# Nanobody changes against a lytic transglycosylase domain-containing protein

The target was a lytic transglycosylase domain-containing protein.

Target sequence: MVVAASAQSRVPERLTYAMVRAESAGDPTALSRTGAMGLMQLMPQTARAYRVDDPYDPWQNLVGGTRYLHDLLARYHGNVTLAVAAYNAGPRAVDRYRGIPPFTETRAYVSRVLRDLGS

Starting nanobody, numbered sequentially along the chain: QVQLVETGGGLVQAGGSLRLSCAASGRTFSNYVMAWFRQAPGTEREFVALIYRRGSTIYADSVKGRFVISRDNDKNMAYLQMNSLKSEDTAIYYCGAVRFFWFDDKPTESSFDYWGQGTQVTVSS

The predicted pose of the binder on its target:
């Protein structure tokens, strides 16, 4: 499932796995306090933008999440650190701060994803 | 790293109840998927239940409706409430932990990175 969605959206499968681990630990029914849903923790606005009808469906969530990740990688010219920061904090915040925003949650999230990639 | 210690095992009559506890050491407990496995003599460890960090659960068919897994992230505890116990529930029960579990995989001993030493549950007829 992860390999297929990553290939379809043209993102590295190792990055997709690291993000699923950080977002949900593999739980397709995950729901955060702020309303992020499923394997890649799609917010309702993101799910709508990427035409995810059921964000708790594992396949739909992975396709939507990897498509979003692809667009962030393109926006930041392949810079994985910035794309991962933007996935958590939104691209406007990354653009405003010209880097990883000074948010404790976002810095911890980026660190966790990059550590999993480097292992 | 996380260290796990199970308590609450004992002897109980068929139809009775027990509650097992798994105490975890470490500030990162809330990042783990927690599970209970059991092992009867001469068998492999058998999956019983798991709980994701935010409370979603998966149960083995043999315990559905009788056992309830839960967790308290503030106290670094996982629990297994076992009701309507049967003689076939007799086993050593182990608490396990892992940072990631893919939801539709078959849970096995190799799915989990950290284990406690186990607590004996004996169900008499």
């Amino acid at each position: 499932m992860v390999v297929a969605a990553s290939a379809q959206s043209r993102v590295p499968e190792r990055l997709t796995y690291a993000m699923v681990r950080a977002e949900s630990a593999g739980d397709p029914t995950a729901l955060s306090r702020t309303g992020a849903m499923g394997l890649m923790q799609l917010m309702p606005q993101t799910a709508r933008a990427y035409r995810v009808d059921d964000p708790y469906d594992p396949w739909q969530n992975l396709v939507g999440g990897t498509r979003y990740l692809h667009d962030l990688l393109a926006r930041y010219h392949g810079n994985v650190t910035l794309a991962v920061a933007a996935y958590n904090a939104g691209p406007r915040a990354v653009d405003r701060y010209r880097g990883i925003p000074p948010f404790t949650e976002t810095r911890a999230y980026v660190s966790r994803v990059l550590r999993d990639l480097g292992s | 790293q996380v260290q796990l210690v199970e308590t609450g095992g004992g002897l109980v009559q068929a139809g009775g109840s027990l509650r097992l506890s798994c105490a975890a050491s470490g500030r990162t407990f809330s990042n783990y998927v927690m599970a209970w496995f059991r092992q009867a003599p001469g068998t492999e460890r058998e999956f019983v239940a798991l709980i994701y960090r935010r409370g979603s659960t998966i149960y083995a068919d043999s315990v559905k409706g009788r056992f309830v897994i839960s967790r308290d992230n503030d106290k670094n505890m996982a629990y297994l409430q076992m009701n309507s116990l049967k003689s076939e529930d007799t086993a050593i029960y182990y608490c396990g932990a892992v940072r990631f579990f893919w939801f539709d995989d078959k849970p096995t001993e190799s799915s989990f990175d950290y284990w406690g030493q186990g607590t004996q549950v004996t169900v008499s007829s």

All structures and effects on binding described here were computed, not measured.

## Arg53Lys + Arg54Leu + Arg99Asn

The first mutant replaced three binder arginines. In CDR2, Arg53 had hydrogen-bonded to the backbone of target Ala22 and Glu23, and Arg54 had rested against Ser32. In CDR3, Arg99 had sat near the target's similarly charged Arg21.

Predicted binding was improved, and the mutant became the working design. Lys53 kept the Ala22 bond and touched target Ser24, though it lay near the positive Arg112. Leu54 still met Ser32, Asn99 packed against Arg21, and binder Phe103 lost contact with target Leu39. Relief of repulsion at Arg21 may have helped, but no change was tested alone.

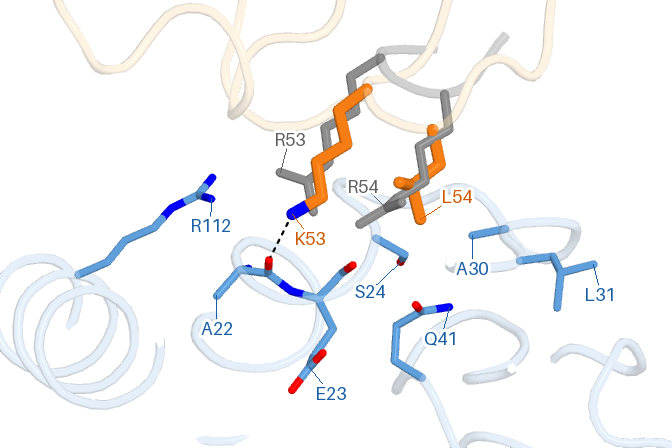
Arg53Lys + Arg54Leu, with old side chains in gray, new ones in orange, and target residues including Ala22, Glu23 and Arg112 in blue. Here and below, any dashes link polar atoms that lie close in one sampled model; a bond that most other predictions lack is treated as absent in the text.

## Tyr52Asn

Tyr52 in CDR2, which lay against target Gly26 and Asp27, was changed to asparagine. The mutant was predicted to bind far more weakly and could not be placed reliably on the target. A short amide probably could not cover this loop as the ring had.

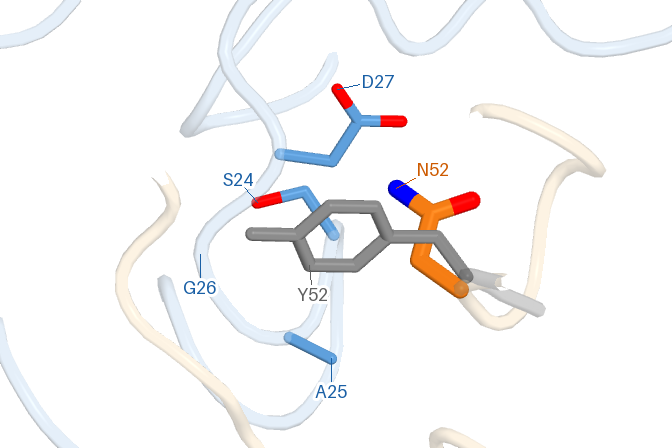
Tyr52Asn laid onto the working design's pose, beside target Ser24 to Asp27.

## Asn99Arg + Phe101Trp + Phe103Gly

These changes fell in CDR3, where Asn99 touched target Arg21 and Phe101 made a main-chain hydrogen bond with Ala25. Phe103 bonded likewise with Gly26 and leaned on Pro28 and Pro58.

The combination was computed to be strongly unfavorable, with no dependable binding mode. Renewed repulsion at Arg21, a bulkier ring at 101 and lost packing on the prolines could each have contributed.

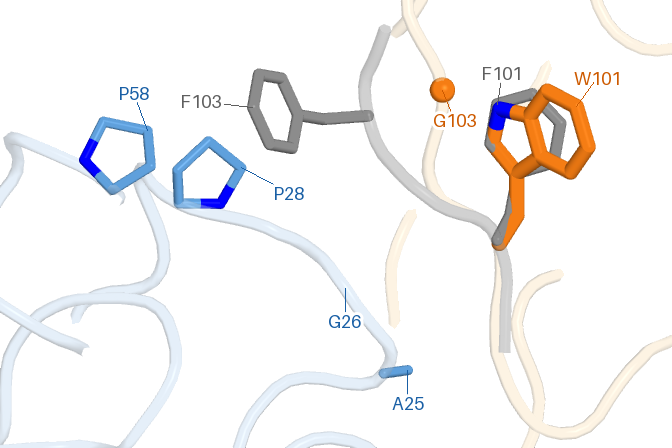
Phe103Gly + Phe101Trp overlaid on the working design's pose, with target Ala25, Gly26, Pro28 and Pro58.

## Asn31Tyr + Ser56Gly + Phe101Trp

This mutant altered each CDR. Asn31 in CDR1 had hydrogen-bonded to target Arg112, Ser56 in CDR2 to Asp27 and Thr29, and the Phe101 backbone to Ala25.

Predicted binding was greatly reduced. Tyr31 touched Arg112 without the hydrogen bond, Gly56 hardly reached Asp27 and Thr29, and Trp101 kept its backbone bond. Binder Asn99 also lost its Arg21 contact, and Phe103 its bond to Gly26. The missing hydrogen bonds were a plausible cause, though no single change could be blamed.

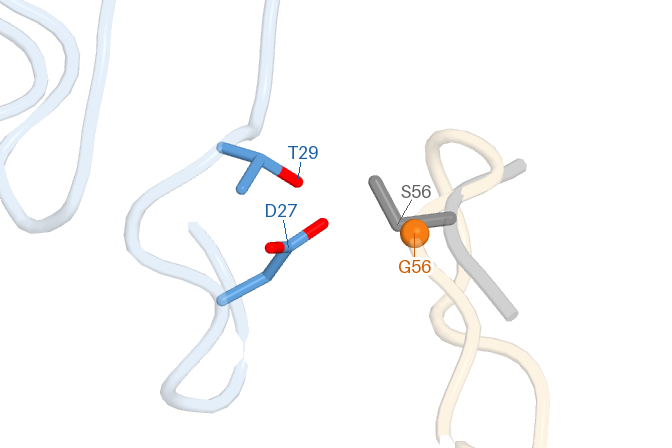
Ser56Gly beside target Asp27 and Thr29.

## Tyr52Ile

Isoleucine replaced the binder's Tyr52 ring over target Gly26 and Asp27. Much weaker binding was predicted, and the model gave no trustworthy complex. With asparagine also disfavored, the site seemed to need a broad, flat side chain more than hydrophobicity alone.

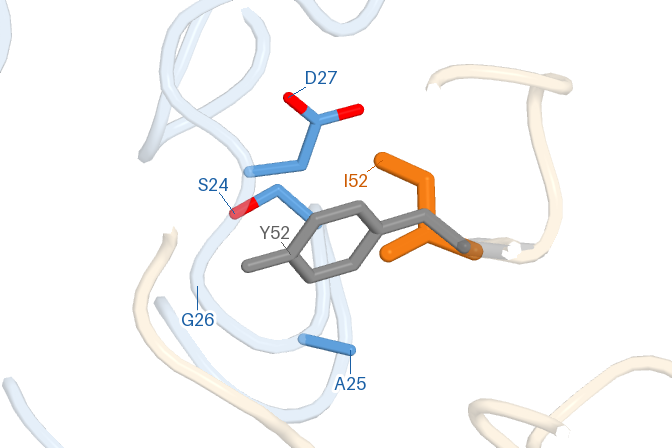
Tyr52Ile superimposed on the working design's pose, near target Ser24 to Asp27.

## Phe100Lys

Phe100 in CDR3, packed against target Arg21, Ala25 and Gly26, became lysine. The change was computed to be highly unfavorable and left the nanobody's position uncertain. It likely removed aromatic packing while bringing positive charge toward Arg21.

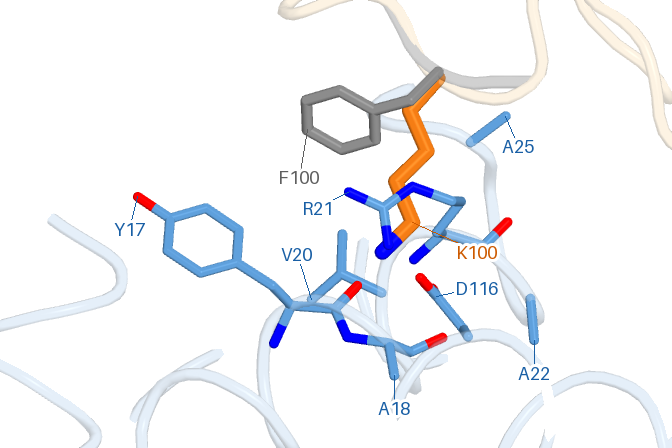
Phe100Lys laid onto the working design's pose, with target residues including Tyr17, Arg21 and Ala25.

## Asn99Thr

Binder Asn99, resting against target Arg21, was changed to threonine. This mutant was predicted to bind more tightly and was carried forward as the working design. Thr99 kept the packing and added a hydrogen bond to Arg21, suggesting that its small, neutral hydroxyl was well placed for the arginine.

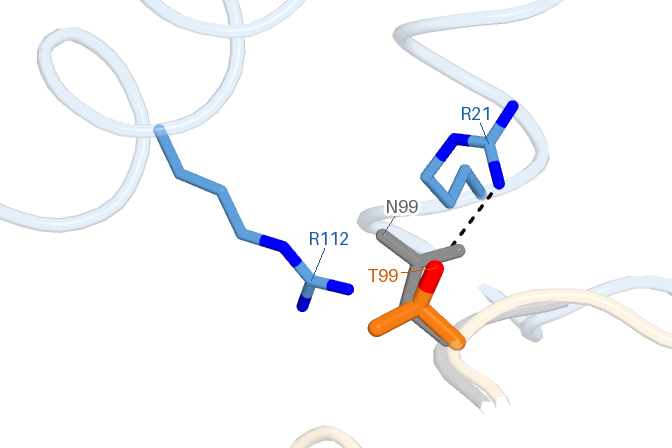
Asn99Thr with target Arg21 and Arg112.

## Phe101Lys

Lysine replaced binder Phe101, whose contact was a backbone hydrogen bond to target Ala25. Predicted binding was sharply reduced, and no reliable pose emerged. Lysine could in principle make the same bond, so the contacts did not explain the loss; the ring may have helped shape CDR3.

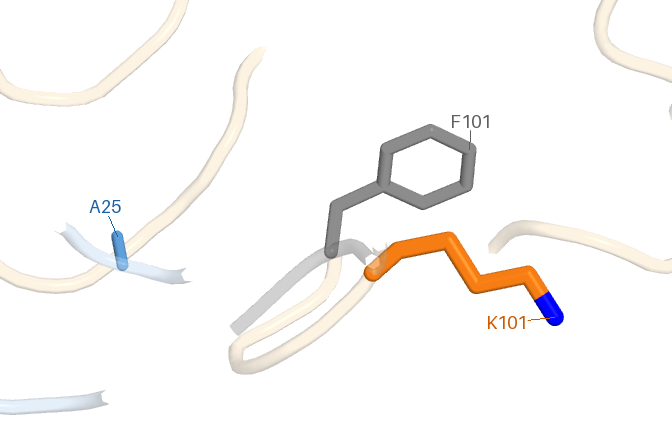
Phe101Lys beside target Ala25.

## Phe101Tyr

The same binder residue, paired through its backbone with target Ala25, was changed to tyrosine. The mutant was predicted to bind more weakly. Tyr101 retained the bond, leaving the cost of the added hydroxyl unexplained by the contacts.

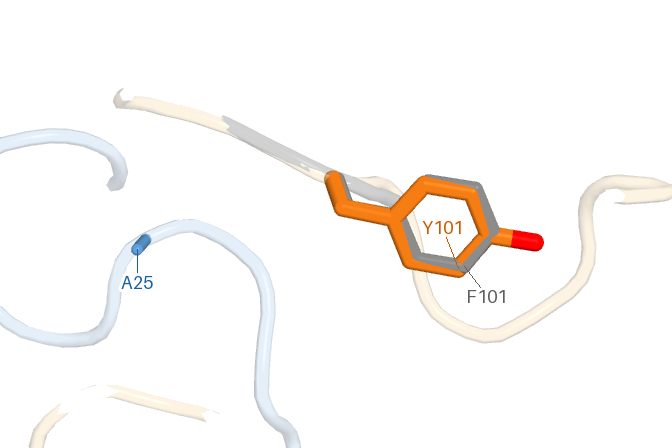
Phe101Tyr next to target Ala25.

## Ser56Ala

This change removed the hydroxyl of binder Ser56, the hydrogen-bond partner of target Asp27 and Thr29. It was computed to be unfavorable. Ala56 only grazed those residues, and the loss probably reflected a methyl group's inability to hydrogen-bond.

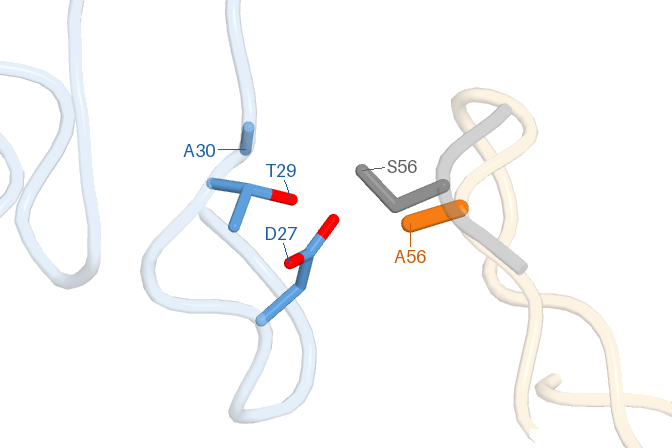
Ser56Ala with target Asp27, Thr29 and Ala30.

## Leu54Trp

Leu54 in CDR2, which by then touched target Ala30 and Ser32, became tryptophan. Predicted binding was reduced. Trp54 spread across Glu23, Ala30, Leu31, Ser32 and Gln41, but binder Thr99 lost its hydrogen bond to target Arg21. The large indole may have gained local contact by shifting the fit elsewhere.

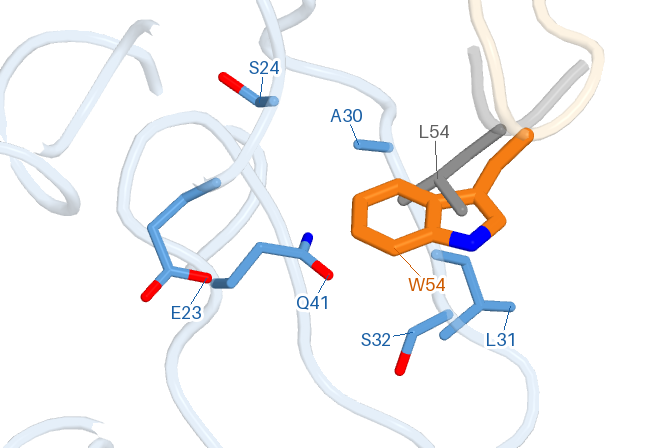
Leu54Trp among target residues including Glu23, Ala30, Leu31, Ser32 and Gln41.

## Leu54Phe

Phenylalanine replaced binder Leu54 against target Ala30 and Ser32. The change was computed to be favorable and entered the working design. Phe54 kept those contacts and reached Leu31 and Gln41 as well. A single ring apparently covered more of this surface than leucine without the excess bulk of tryptophan.

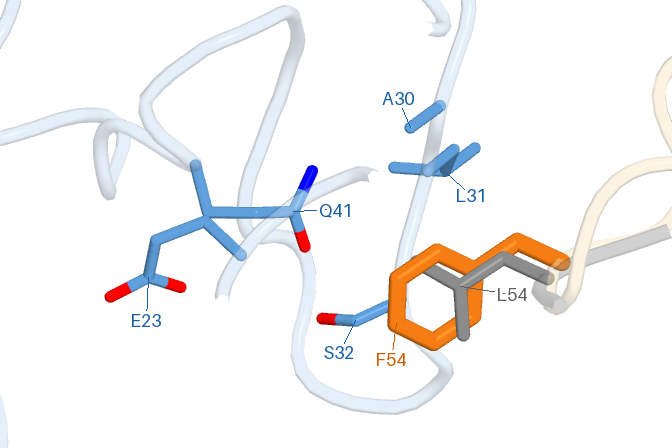
Leu54Phe among target Glu23, Ala30, Leu31, Ser32 and Gln41.

## Phe100Gln

Binder Phe100, lying over target Arg21, Ala25 and Gly26, was changed to glutamine. The mutant was predicted to bind much more weakly, with no credible placement. Since a neutral side chain fared poorly too, loss of the ring was a likelier common cause than the charge introduced by lysine.

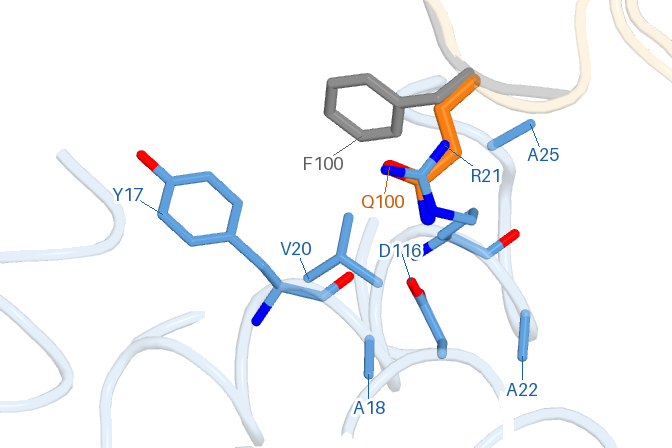
Phe100Gln overlaid on the working design's pose, with target residues including Val20, Arg21 and Ala25.

## Phe100Trp + Phe101His + Trp102Ser

Three consecutive CDR3 aromatics changed together. Phe100 had covered target Arg21, Ala25 and Gly26, Phe101 had bonded to the Ala25 backbone, and Trp102 had touched Met1, Val2 and Leu39.

Predicted binding was severely reduced, and the complex was too uncertain to assign contacts. Serine would have left a hydrophobic patch uncovered, but its effect could not be separated from the other changes.

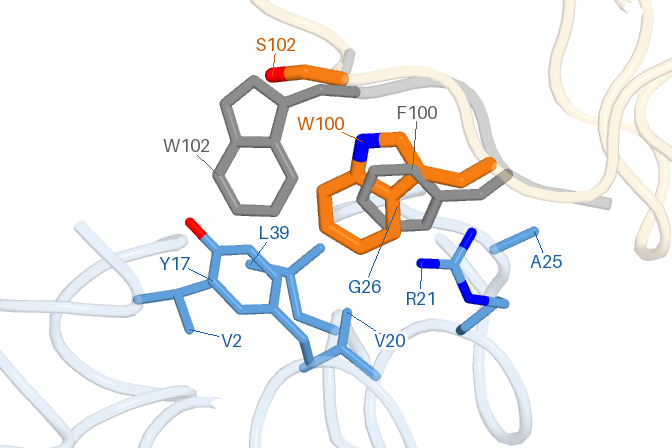
Phe100Trp + Trp102Ser with target residues including Val2, Arg21, Ala25 and Leu39.

## Asn31Leu + Tyr52Glu + Lys53Pro

Before these changes, binder Asn31 bonded to target Arg112, Tyr52 lay along Ala25 to Asp27, and Lys53 bonded to the Ala22 backbone near Arg112.

The set was computed to be very unfavorable and yielded no convincing pose. Possible causes included leucine's lack of a polar group, glutamate's charge near Asp27 and proline's constraint on CDR2.

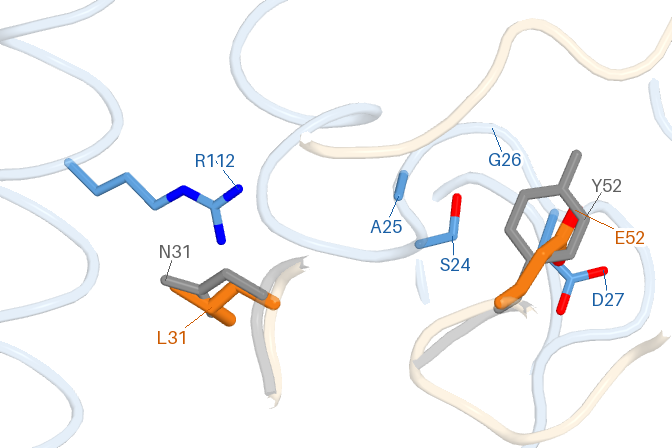
Tyr52Glu + Asn31Leu laid onto the working design's pose, with target Ser24 to Asp27 and Arg112.

## Ser56Val

Valine replaced binder Ser56, which hydrogen-bonded to target Asp27 and Thr29. Far weaker binding was predicted. Val56 touched Asp27 but made neither bond, and a branched, nonpolar group against a carboxylate was probably an added cost.

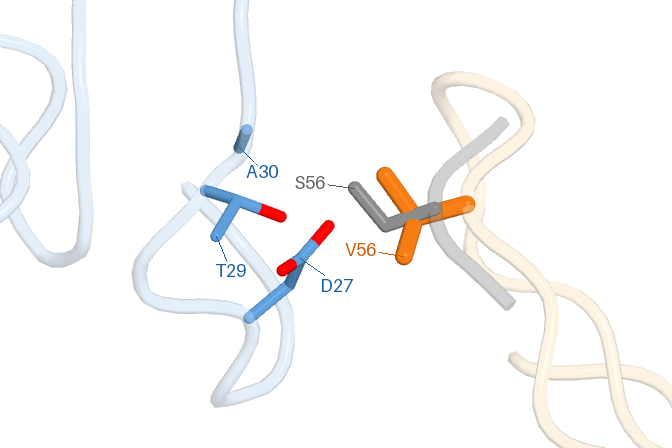
Ser56Val beside target Asp27, Thr29 and Ala30.

## Ser56Leu

The same binder serine, partner of target Asp27 and Thr29, became leucine. Predicted binding was greatly reduced. Leu56 pressed against Asp27 without hydrogen bonds, while binder Lys53 gained contact with target Ser24. As with valine, hydrophobic bulk seemed ill suited to this polar site.

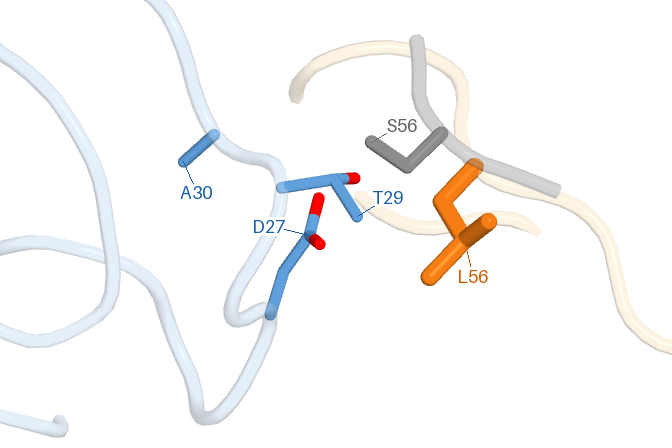
Ser56Leu beside target Asp27, Thr29 and Ala30.

## Asn31Glu

Binder Asn31, which touched and hydrogen-bonded to target Arg112, was changed to glutamate. Predicted binding was essentially unchanged, and the working design kept asparagine. Glu31 still packed against Arg112 and formed a salt bridge in place of the hydrogen bond, perhaps an even trade once the cost of desolvating the charges was paid.

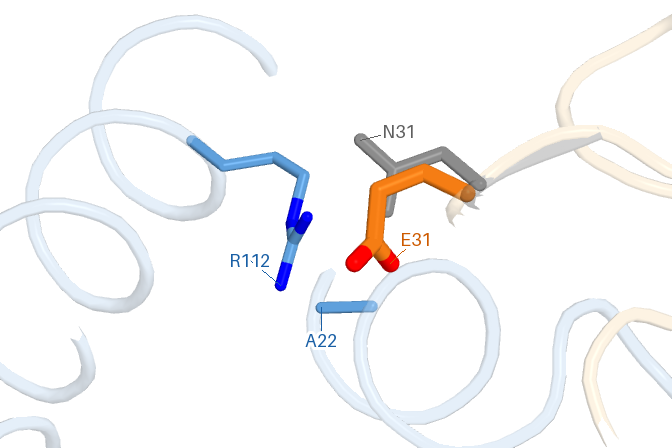
Asn31Glu with target Ala22 and Arg112.

## Final design: Arg53Lys + Arg54Phe + Arg99Thr

The best design was the one reached with Leu54Phe. It was predicted to bind far more tightly than the starting nanobody, and its interface was modelled with confidence.

Final sequence: QVQLVETGGGLVQAGGSLRLSCAASGRTFSNYVMAWFRQAPGTEREFVALIYKFGSTIYADSVKGRFVISRDNDKNMAYLQMNSLKSEDTAIYYCGAVTFFWFDDKPTESSFDYWGQGTQVTVSS

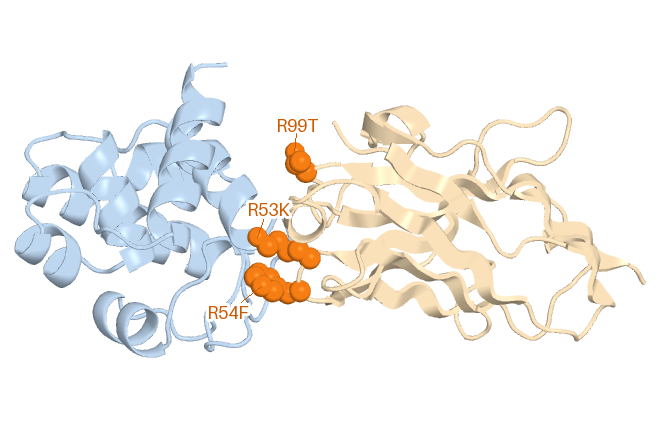
The whole final complex, with the target in pale blue, the binder in pale orange and side chains that differ from the start as orange spheres.

## What the predictions favored

The predictions favored an aromatic binder surface over the target stretch from Arg21 to Ser32. Binder Tyr52 and Phe100 covered the region around target Ala25 and Gly26, and every nonaromatic replacement was strongly disfavored. Phe101 and Phe103 paired with the target backbone, and position 101 preferred phenylalanine even to tyrosine. Trp102 and Phe103 met hydrophobic patches, though neither was changed alone. At binder position 54, phenylalanine did better than leucine or tryptophan.

Among the binder's polar positions, 56 favored a small hydroxyl for target Asp27 and Thr29, 31 accepted asparagine or glutamate opposite Arg112, and Lys53 maintained a bond to the Ala22 backbone. Position 99 favored threonine over asparagine, although its bond to Arg21 was not among the final model's contacts. The predictions argued against removing the central rings, putting nonpolar side chains at 56, oversizing 54 and, less certainly, placing positive charge near target Arg21.